Side chain swaps in a minibinder for an EthD domain protein

The target is an EthD domain-containing protein from Massarineae.

Target sequence: MKFTLTHYRKAGRTHEEFMEWLVLVHLPKAIPIFQKHGITGYALFDTPATINDPFRQAIQQVNPTWEVADYDCFIEYTLPSVDTITNVMGDPEWIEAVSDQYDYVDVTKALLSVGTHTQYLAGGNVLSPPTIL

Starting binder sequence: HIKTKREQFEEYVKIVRNALQKNLERGKDQLVKMLKEQGLEAIEKFLNGMFFFYIAGLKKMGLDIYEDEFKKFLKEQGDYIIKKLLEAAQ

Folding the sequences together gives this model.
């Protein structure tokens, strides 16, 4: 199954500082713990201002009723169950590994989801999956 | 060399205490903003959400016999954090 999470940077941080910390400092500590708990995928969606701000301005001209998201990143985990989230968050190794998170992340903001993932088109090829279960 | 269940519990308490102290120290401005904008109940819900995961971790480690003592510890930590946020919000 998939679990998704958004992050917003702490006030006073730049997007670049946040993403650099996330990728170069946080992830090296986090990935071994994710592997321990059976997480098999971690995908990071970055929203750099150089791309996202012109896009937001363009969308406002086309349809001002549509919103362009303002999170700094969107993360997709592949994991066996919702219990995996609880197991990671209660792991003392994890509790220590994220002790610097409050320097970089606005911990009061997050959007979470759980769901399934089906690829109908990949690498330019139409996929005809049977049942994904 | 081999840790007793009591020693394992005390180590976990130390890890959680240090994490809560660092979270308060590093996240103080964010939490004060939440307190001012959404009130004390929002802070209580945020802390209780974190405590849920710490209690689940305690149980996963086979330390259930200390659950009541651990909940008392978390209550004391939560009260201290709220006190510090209220002082900072003056």
């Amino acid at each position: 199954m998939k679990f998704t999470l958004t992050h917003y940077r702490k006030a006073g941080r730049t997007h670049e500082e946040f993403m650099e910390w996330l990728v170069l400092v946080h992830l090296p500590k986090a990935i071994p713990i994710f592997q321990k708990h059976g997480i098999t995928g971690y995908a990071l969606f970055d929203t750099p201002a150089t791309i996202n701000d012109p896009f937001r301005q363009a969308i406002q001209q086309v349809n001002p009723t549509w919103e362009v998201a303002d999170y700094d990143c969107f993360i997709e985990y592949t994991l066996p169950s919702v219990d995996t989230i609880t197991n990671v968050m209660g792991d003392p190794e994890w509790i220590e590994a994220v002790s610097d998170q409050y320097d970089y992340v606005d911990v009061t903001k997050a959007l979470l989801s759980v769901g399934t993932h089906t690829q109908y088109l990949a690498g330019g090829n139409v996929l005809s999956p049977p049942t994904i279960l | 060399h081999i840790k007793t269940k009591r020693e394992q519990f005390e180590e976990y308490v130390k890890i959680v205490r240090n994490a809560l102290q660092k979270n308060l120290e590093r996240g103080k401005d964010q939490l004060v903003k939440m307190l001012k904008e959404q009130g004390l109940e929002a802070i209580e819900k945020f802390l209780n959400g974190m405590f849920f995961f710490y209690i689940a971790g305690l149980k996963k480690m086979g330390l259930d016999i200390y659950e009541d003592e651990f909940k008392k510890f978390l209550k004391e930590q939560g009260d201290y954090i709220i006190k510090k946020l209220l002082e900072a919000a003056q």

All structures and outcomes here come from computation, and none has been measured by experiment.

The first design is Q30L. On the binder's first helix, Q30 hydrogen bonds to the backbone of V105 and V107 in a target loop. In silico, Q30L should lower affinity, so the starting sequence remains the baseline, the best design so far. Leucine cannot make these bonds and instead rests against the target's D106 and T108. Its short, branched side chain probably packs too little to repay the loss.

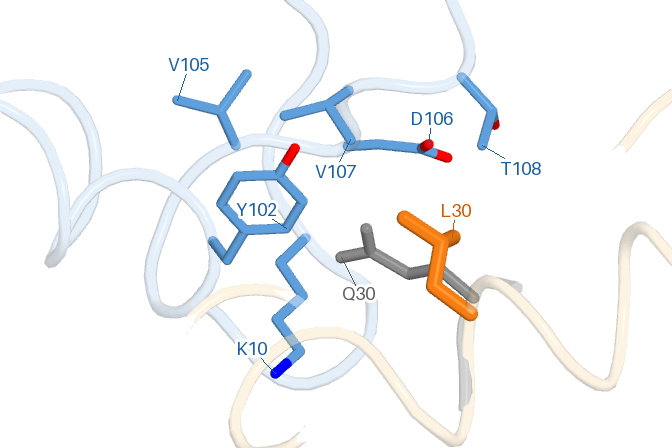
Q30L by the target's V105 to T108, with the old side chain gray, the new one orange and target residues blue. Throughout, dashed lines are the polar contacts of just the one model drawn; the text counts only contacts that most of the models share.

Next comes Y12W. Also on the first helix, Y12 lies against the target's P92 and I95 and hydrogen bonds to the backbone of its G90. Modelling places Y12W far below the baseline. No reliable bound arrangement emerges, so there are no new contacts to read. Tryptophan's double ring may be too bulky for this spot.

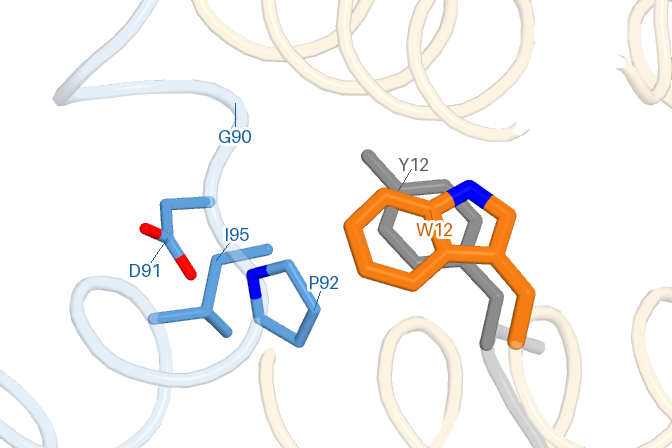
Y12W near the target's G90, P92 and I95.

F53D changes the binder's second helix, where F53 covers T86 and M89 on a target helix. The F53D variant is predicted to lose much of its affinity. Its position on the target is uncertain. Aspartate likely removes hydrophobic packing while putting a charge where shedding water is costly.

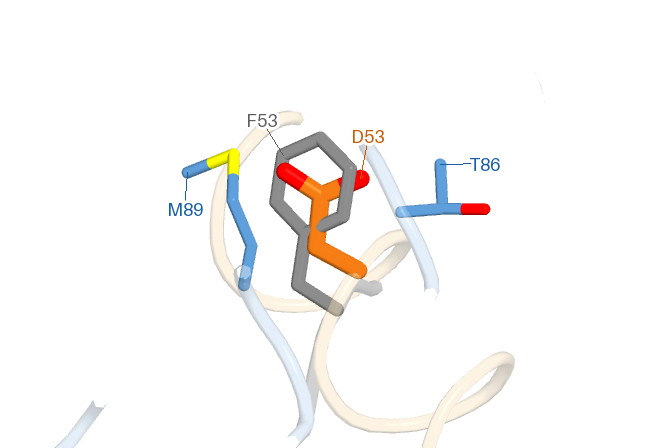
F53D beside the target's T86 and M89.

F46A replaces another ring on the second helix, one that meets V107 in the target loop. This variant's predicted affinity sinks below the baseline. Alanine makes no lasting contact, although the binder's Q30 gains a hydrogen bond to the backbone of the target's Y102. A methyl group is probably too short to reach the valine.

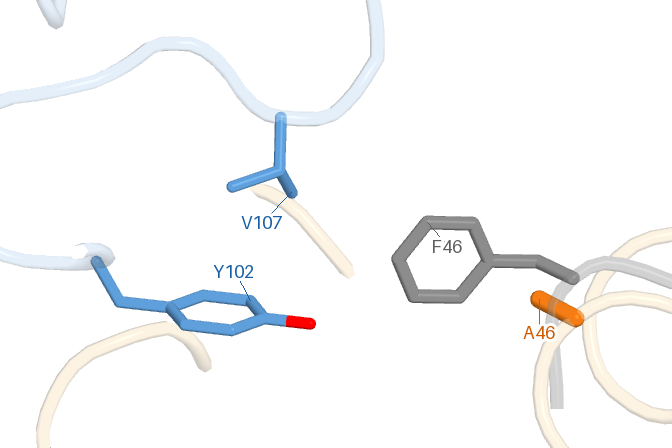
F46A with the target's Y102 and V107.

N23W alters the first helix where N23 sits against the target's Y102. Carrying N23W, the binder is expected to bind worse than the baseline. Tryptophan still touches Y102, while the binder's K22 gains contact with the target's S99 and its R26 loses the target's D100. The large ring finds no additional partner and may fit awkwardly.

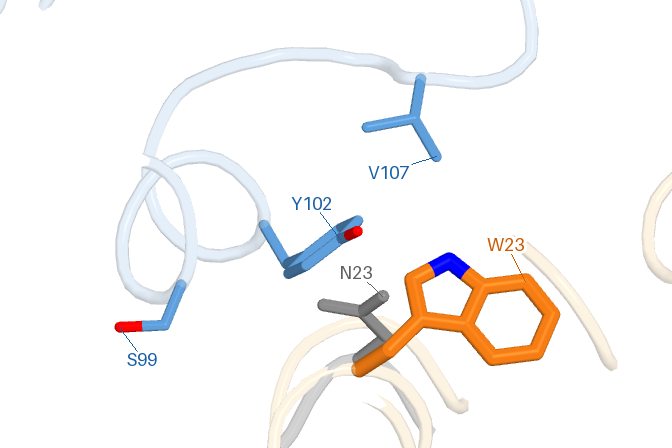
N23W among the target's S99, Y102 and V107.

F46Y adds a hydroxyl to the binder ring that contacts the target's V107. In silico, this swap should weaken binding. Tyrosine keeps the valine contact, but the binder's R26 comes away from the target's D100. The hydroxyl gains no hydrogen bond to the target, so it may add bulk and polarity with nothing in return.

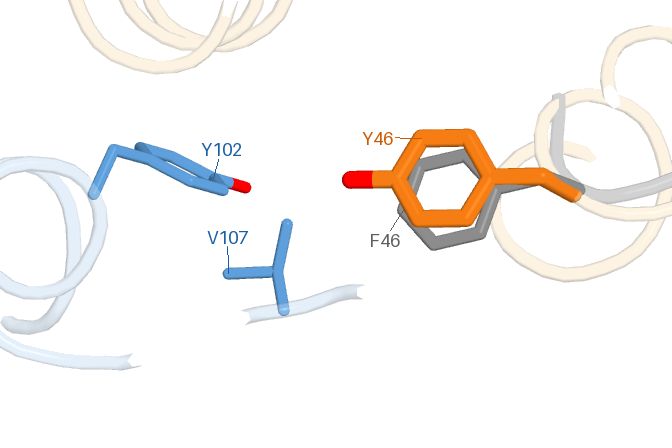
F46Y next to the target's Y102 and V107.

I15M concerns a first-helix isoleucine that nestles against the target's P92, I95 and E96. The calculation ranks I15M far beneath the baseline. The complex cannot be modelled with confidence. Both side chains are hydrophobic, so shape is the likely issue: long, flexible methionine may not reproduce the fit of compact, branched isoleucine.

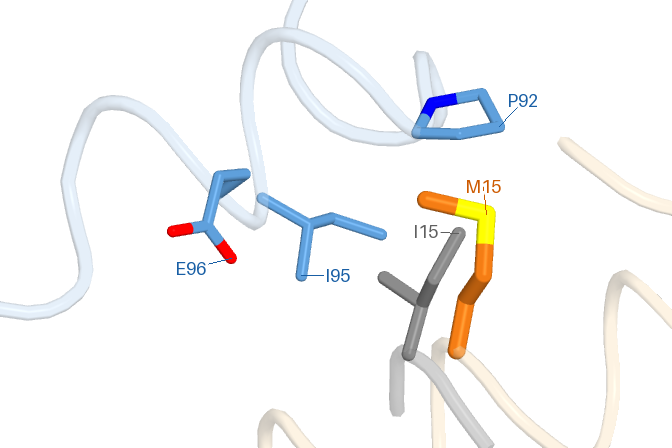
I15M facing the target's P92, I95 and E96.

Y12F removes the hydroxyl from binder Y12, which bonds to the target's G90 backbone while the ring contacts P92 and I95. The Y12F variant is predicted to gain affinity, and it becomes the baseline. Phenylalanine keeps both packing contacts and gives up the hydrogen bond. That bond may not have repaid the cost of taking the hydroxyl out of water.

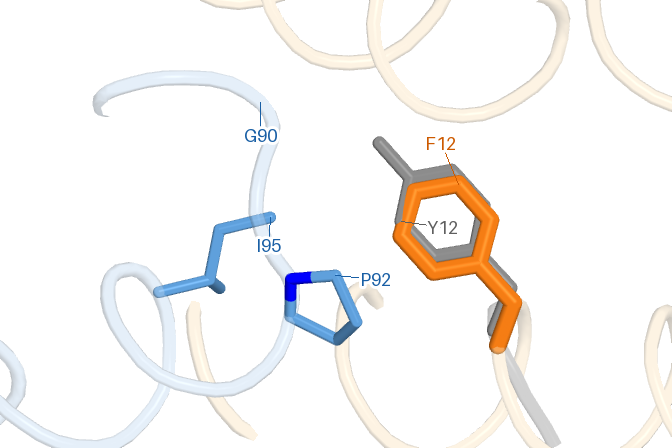
Y12F alongside the target's G90, P92 and I95.

G27E introduces a side chain on the first helix, where glycine only grazes the target's Y102. The variant's computed affinity falls far below the baseline. Glutamate forms a salt bridge with the target's K10 and touches its Y102 and V107, and the binder's N23 gains a hydrogen bond to Y102. However, binder Q30 loses its bonds to the target's V105 and V107, and binder R26 loses the target's D100. The added bulk probably pushes its neighbours out of place, which a new salt bridge cannot offset.

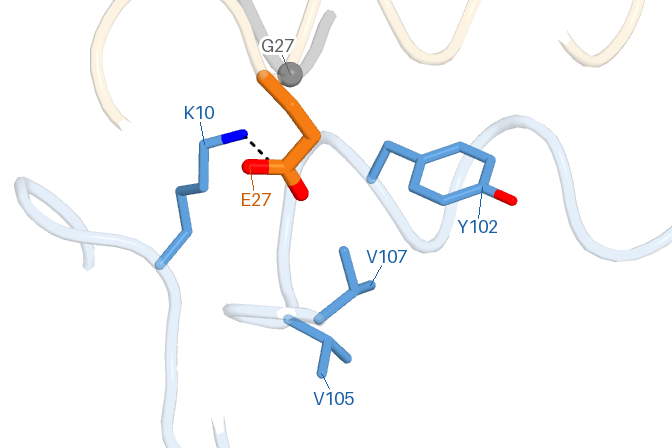
G27E amid the target's K10, Y102, V105 and V107.

K60G strips the side chain from a second-helix lysine that just brushes the target's N87. Carrying K60G, the binder is predicted to bind much worse than the baseline. Glycine has no persistent target contact, but losing so faint a touch hardly explains the drop. Glycine's flexibility may destabilize the helix.

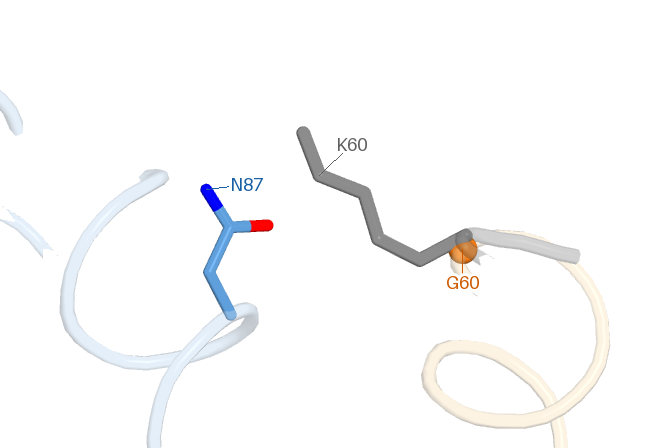
K60G near the target's N87.

K33E reverses a charge on the first helix, at a lysine with no regular target contact. In silico, K33E should raise affinity, and it joins Y12F in the baseline. Glutamate does not engage the target either, but the binder's D29 now forms a salt bridge with the target's K10. Binder Q30 also meets K10 and bonds to the target's Y102 backbone. The effect seems indirect: removing a positive charge may make this stretch more welcoming to K10.

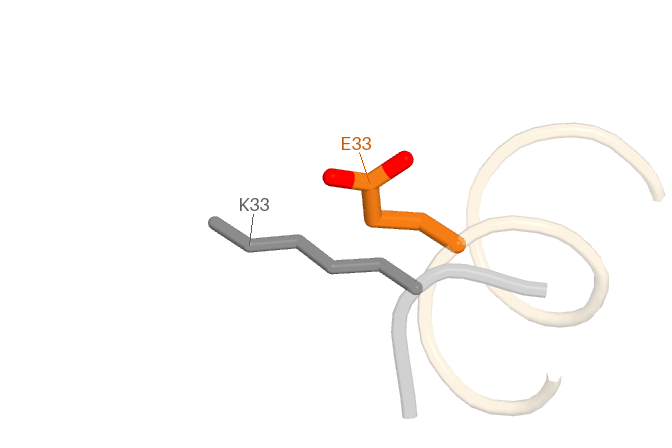
K33E on the binder, with no target residue close enough to be drawn.

L31F enlarges a first-helix leucine that has no consistent contact with the target. Modelling puts L31F above the baseline, so it is carried forward with Y12F and K33E. Phenylalanine reaches the target's Y102. Its larger ring probably closes a gap, adding aromatic packing without disturbing neighbouring contacts.

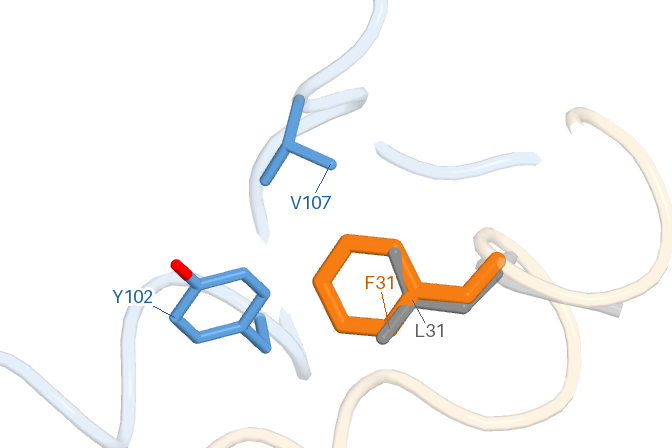
L31F with the target's Y102 and V107.

F12P replaces the binder phenylalanine that lies over the target's P92 and I95. The F12P variant is predicted to keep roughly the same affinity, and the baseline retains F12. Proline only skims P92, and contact with the target's I95 passes from binder I15 to binder V16. This repacking may compensate for the missing ring, which appears dispensable.

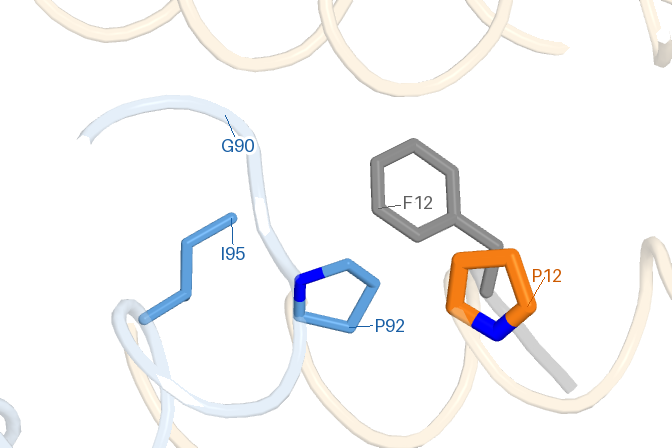
F12P by the target's G90, P92 and I95.

N23M changes a binder asparagine that now hydrogen bonds to the target's S99 as well as touching its Y102. This variant's computed affinity stays about level with the baseline, which keeps N23. Methionine holds only the Y102 contact. Binder R26 loses the target's S99 and D100, and binder F46 loses its current contact with Y102. Flexible methionine may settle against the tyrosine more easily than tryptophan does, offsetting these losses.

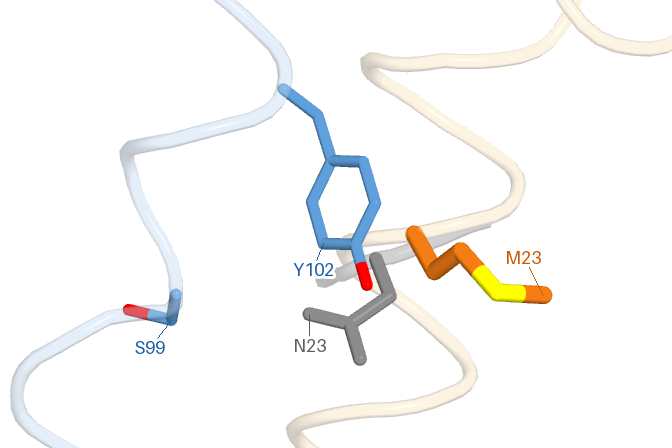
N23M beside the target's S99 and Y102.

F53L puts a smaller hydrophobic residue in place of the binder ring covering the target's T86 and M89. Carrying F53L, the binder is expected to bind less well than the baseline. Leucine reaches both residues, so the contacts alone do not explain the loss. It probably covers them less fully than a broad, flat ring.

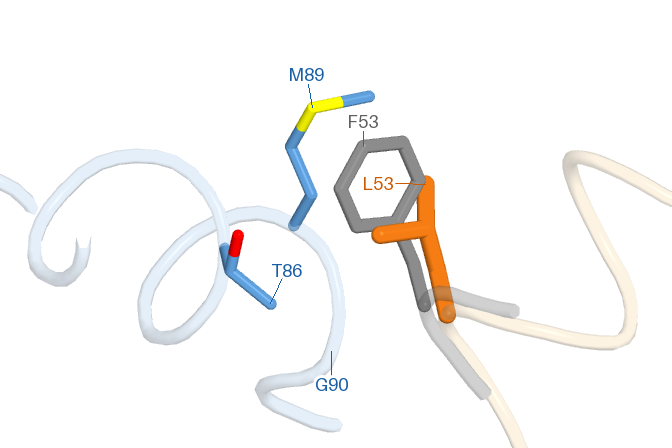
F53L against the target's T86, M89 and G90.

R26N shortens a first-helix arginine that runs along the target's S99, D100 and D103 and forms a salt bridge with D103. In silico, R26N should leave affinity about unchanged, and R26 stays. Asparagine still touches D103 and hydrogen bonds to the S99 backbone. That bond may stand in for the salt bridge, since charge pairs often contribute little where water competes.

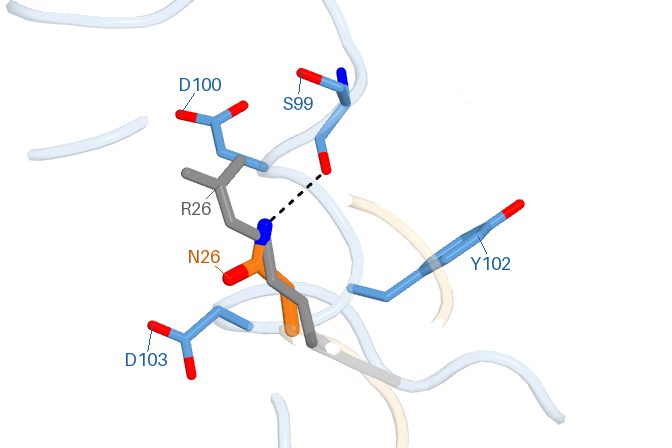
R26N near the target's S99, D100, Y102 and D103.

Q30M replaces the binder glutamine that now touches the target's K10 and bonds to the backbone of its Y102, V105 and V107. The calculation places Q30M about level with the baseline, so Q30 remains. Methionine lies along the target's D106, V107 and T108. Binder R26, F31 and M50 gain the target's Y102, T108 and M89, respectively, while binder D29 loses its salt bridge and binder F46 loses Y102. Wider packing probably repays the lost bonds, as leucine's did not, though leucine was tried on an earlier baseline.

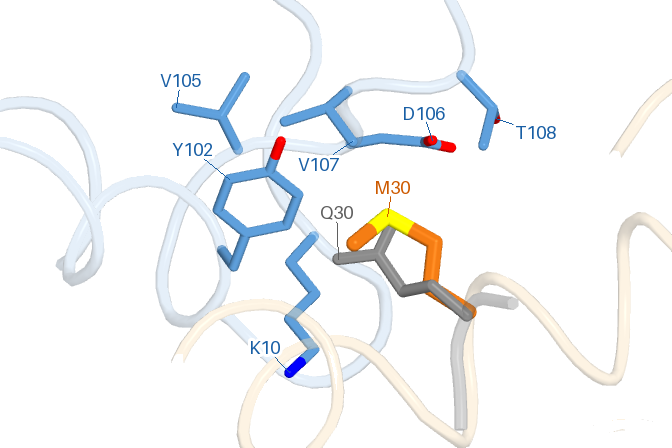
Q30M with the target's K10, Y102 and V105 to T108.

M61Y changes a second-helix methionine that leans on the target's P92. The M61Y variant is predicted to hold about the same affinity, and it is not adopted. Tyrosine keeps P92 and both touches and hydrogen bonds to the target's D91, but binder F12 loses the target's I95. The gain and loss may cancel.

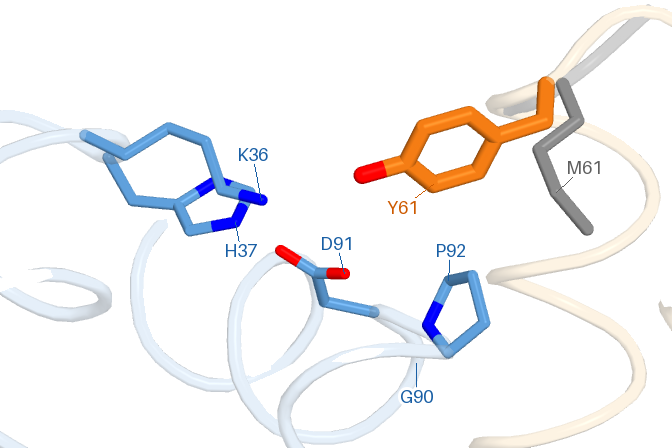
M61Y close to the target's G90, D91 and P92.

F53N puts a small, neutral amide in place of the binder ring on the target's T86 and M89. The variant's predicted affinity drops below the baseline. Asparagine keeps M89 but loses T86. Together with leucine and aspartate, it suggests that this patch prefers broad hydrophobic cover and tolerates negative charge least.

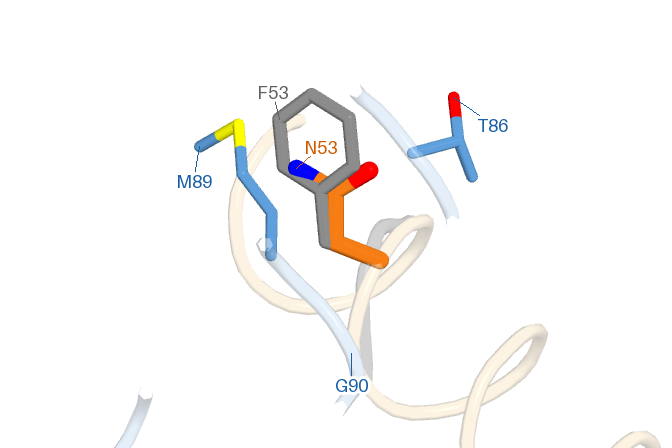
F53N facing the target's T86, M89 and G90.

The best design overall carries Y12F+L31F+K33E and is predicted to bind far better than the starting binder, with a confidently modelled interface.

Final binder sequence: HIKTKREQFEEFVKIVRNALQKNLERGKDQFVEMLKEQGLEAIEKFLNGMFFFYIAGLKKMGLDIYEDEFKKFLKEQGDYIIKKLLEAAQ

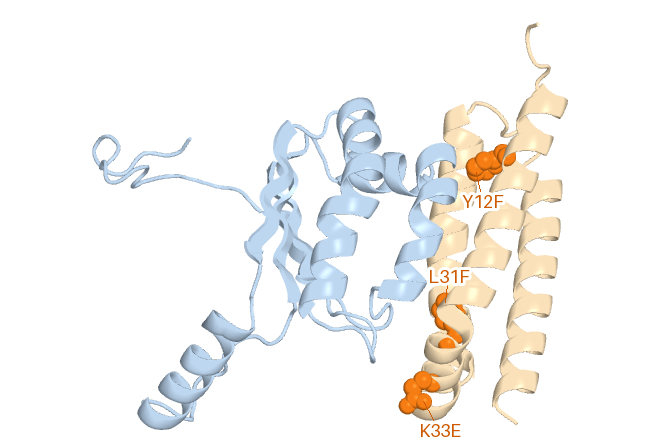
The whole final complex, with the target pale blue, the binder pale orange and the side chains that differ from the start as orange spheres.

The predictions favor well-fitted hydrophobic side chains over the target's helical surface. Binder I15 suits the target's P92, I95 and E96, and binder F53 suits its T86 and M89. Binder F12, A19, Y54 and M61 complete the cover of P92 and I95. At position 12, phenylalanine is preferred to tyrosine, although proline does about as well.

Around the target's Y102 and the following loop, the predictions favor phenylalanine at binder positions 31 and 46, with glycine left at 27. Binder position 30 calls for either glutamine to bond to the target's backbone or methionine to pack along it. Glutamate is favored over lysine at binder position 33, apparently helping binder D29 pair with the target's K10. Binder positions 23, 26 and 61 are more forgiving, accepting methionine, asparagine and tyrosine, respectively.

The binder swaps that the predictions disfavor are tryptophan at 12 or 23, methionine at 15, glutamate at 27, leucine at 30, alanine or tyrosine at 46, smaller or polar residues at 53, and glycine at 60.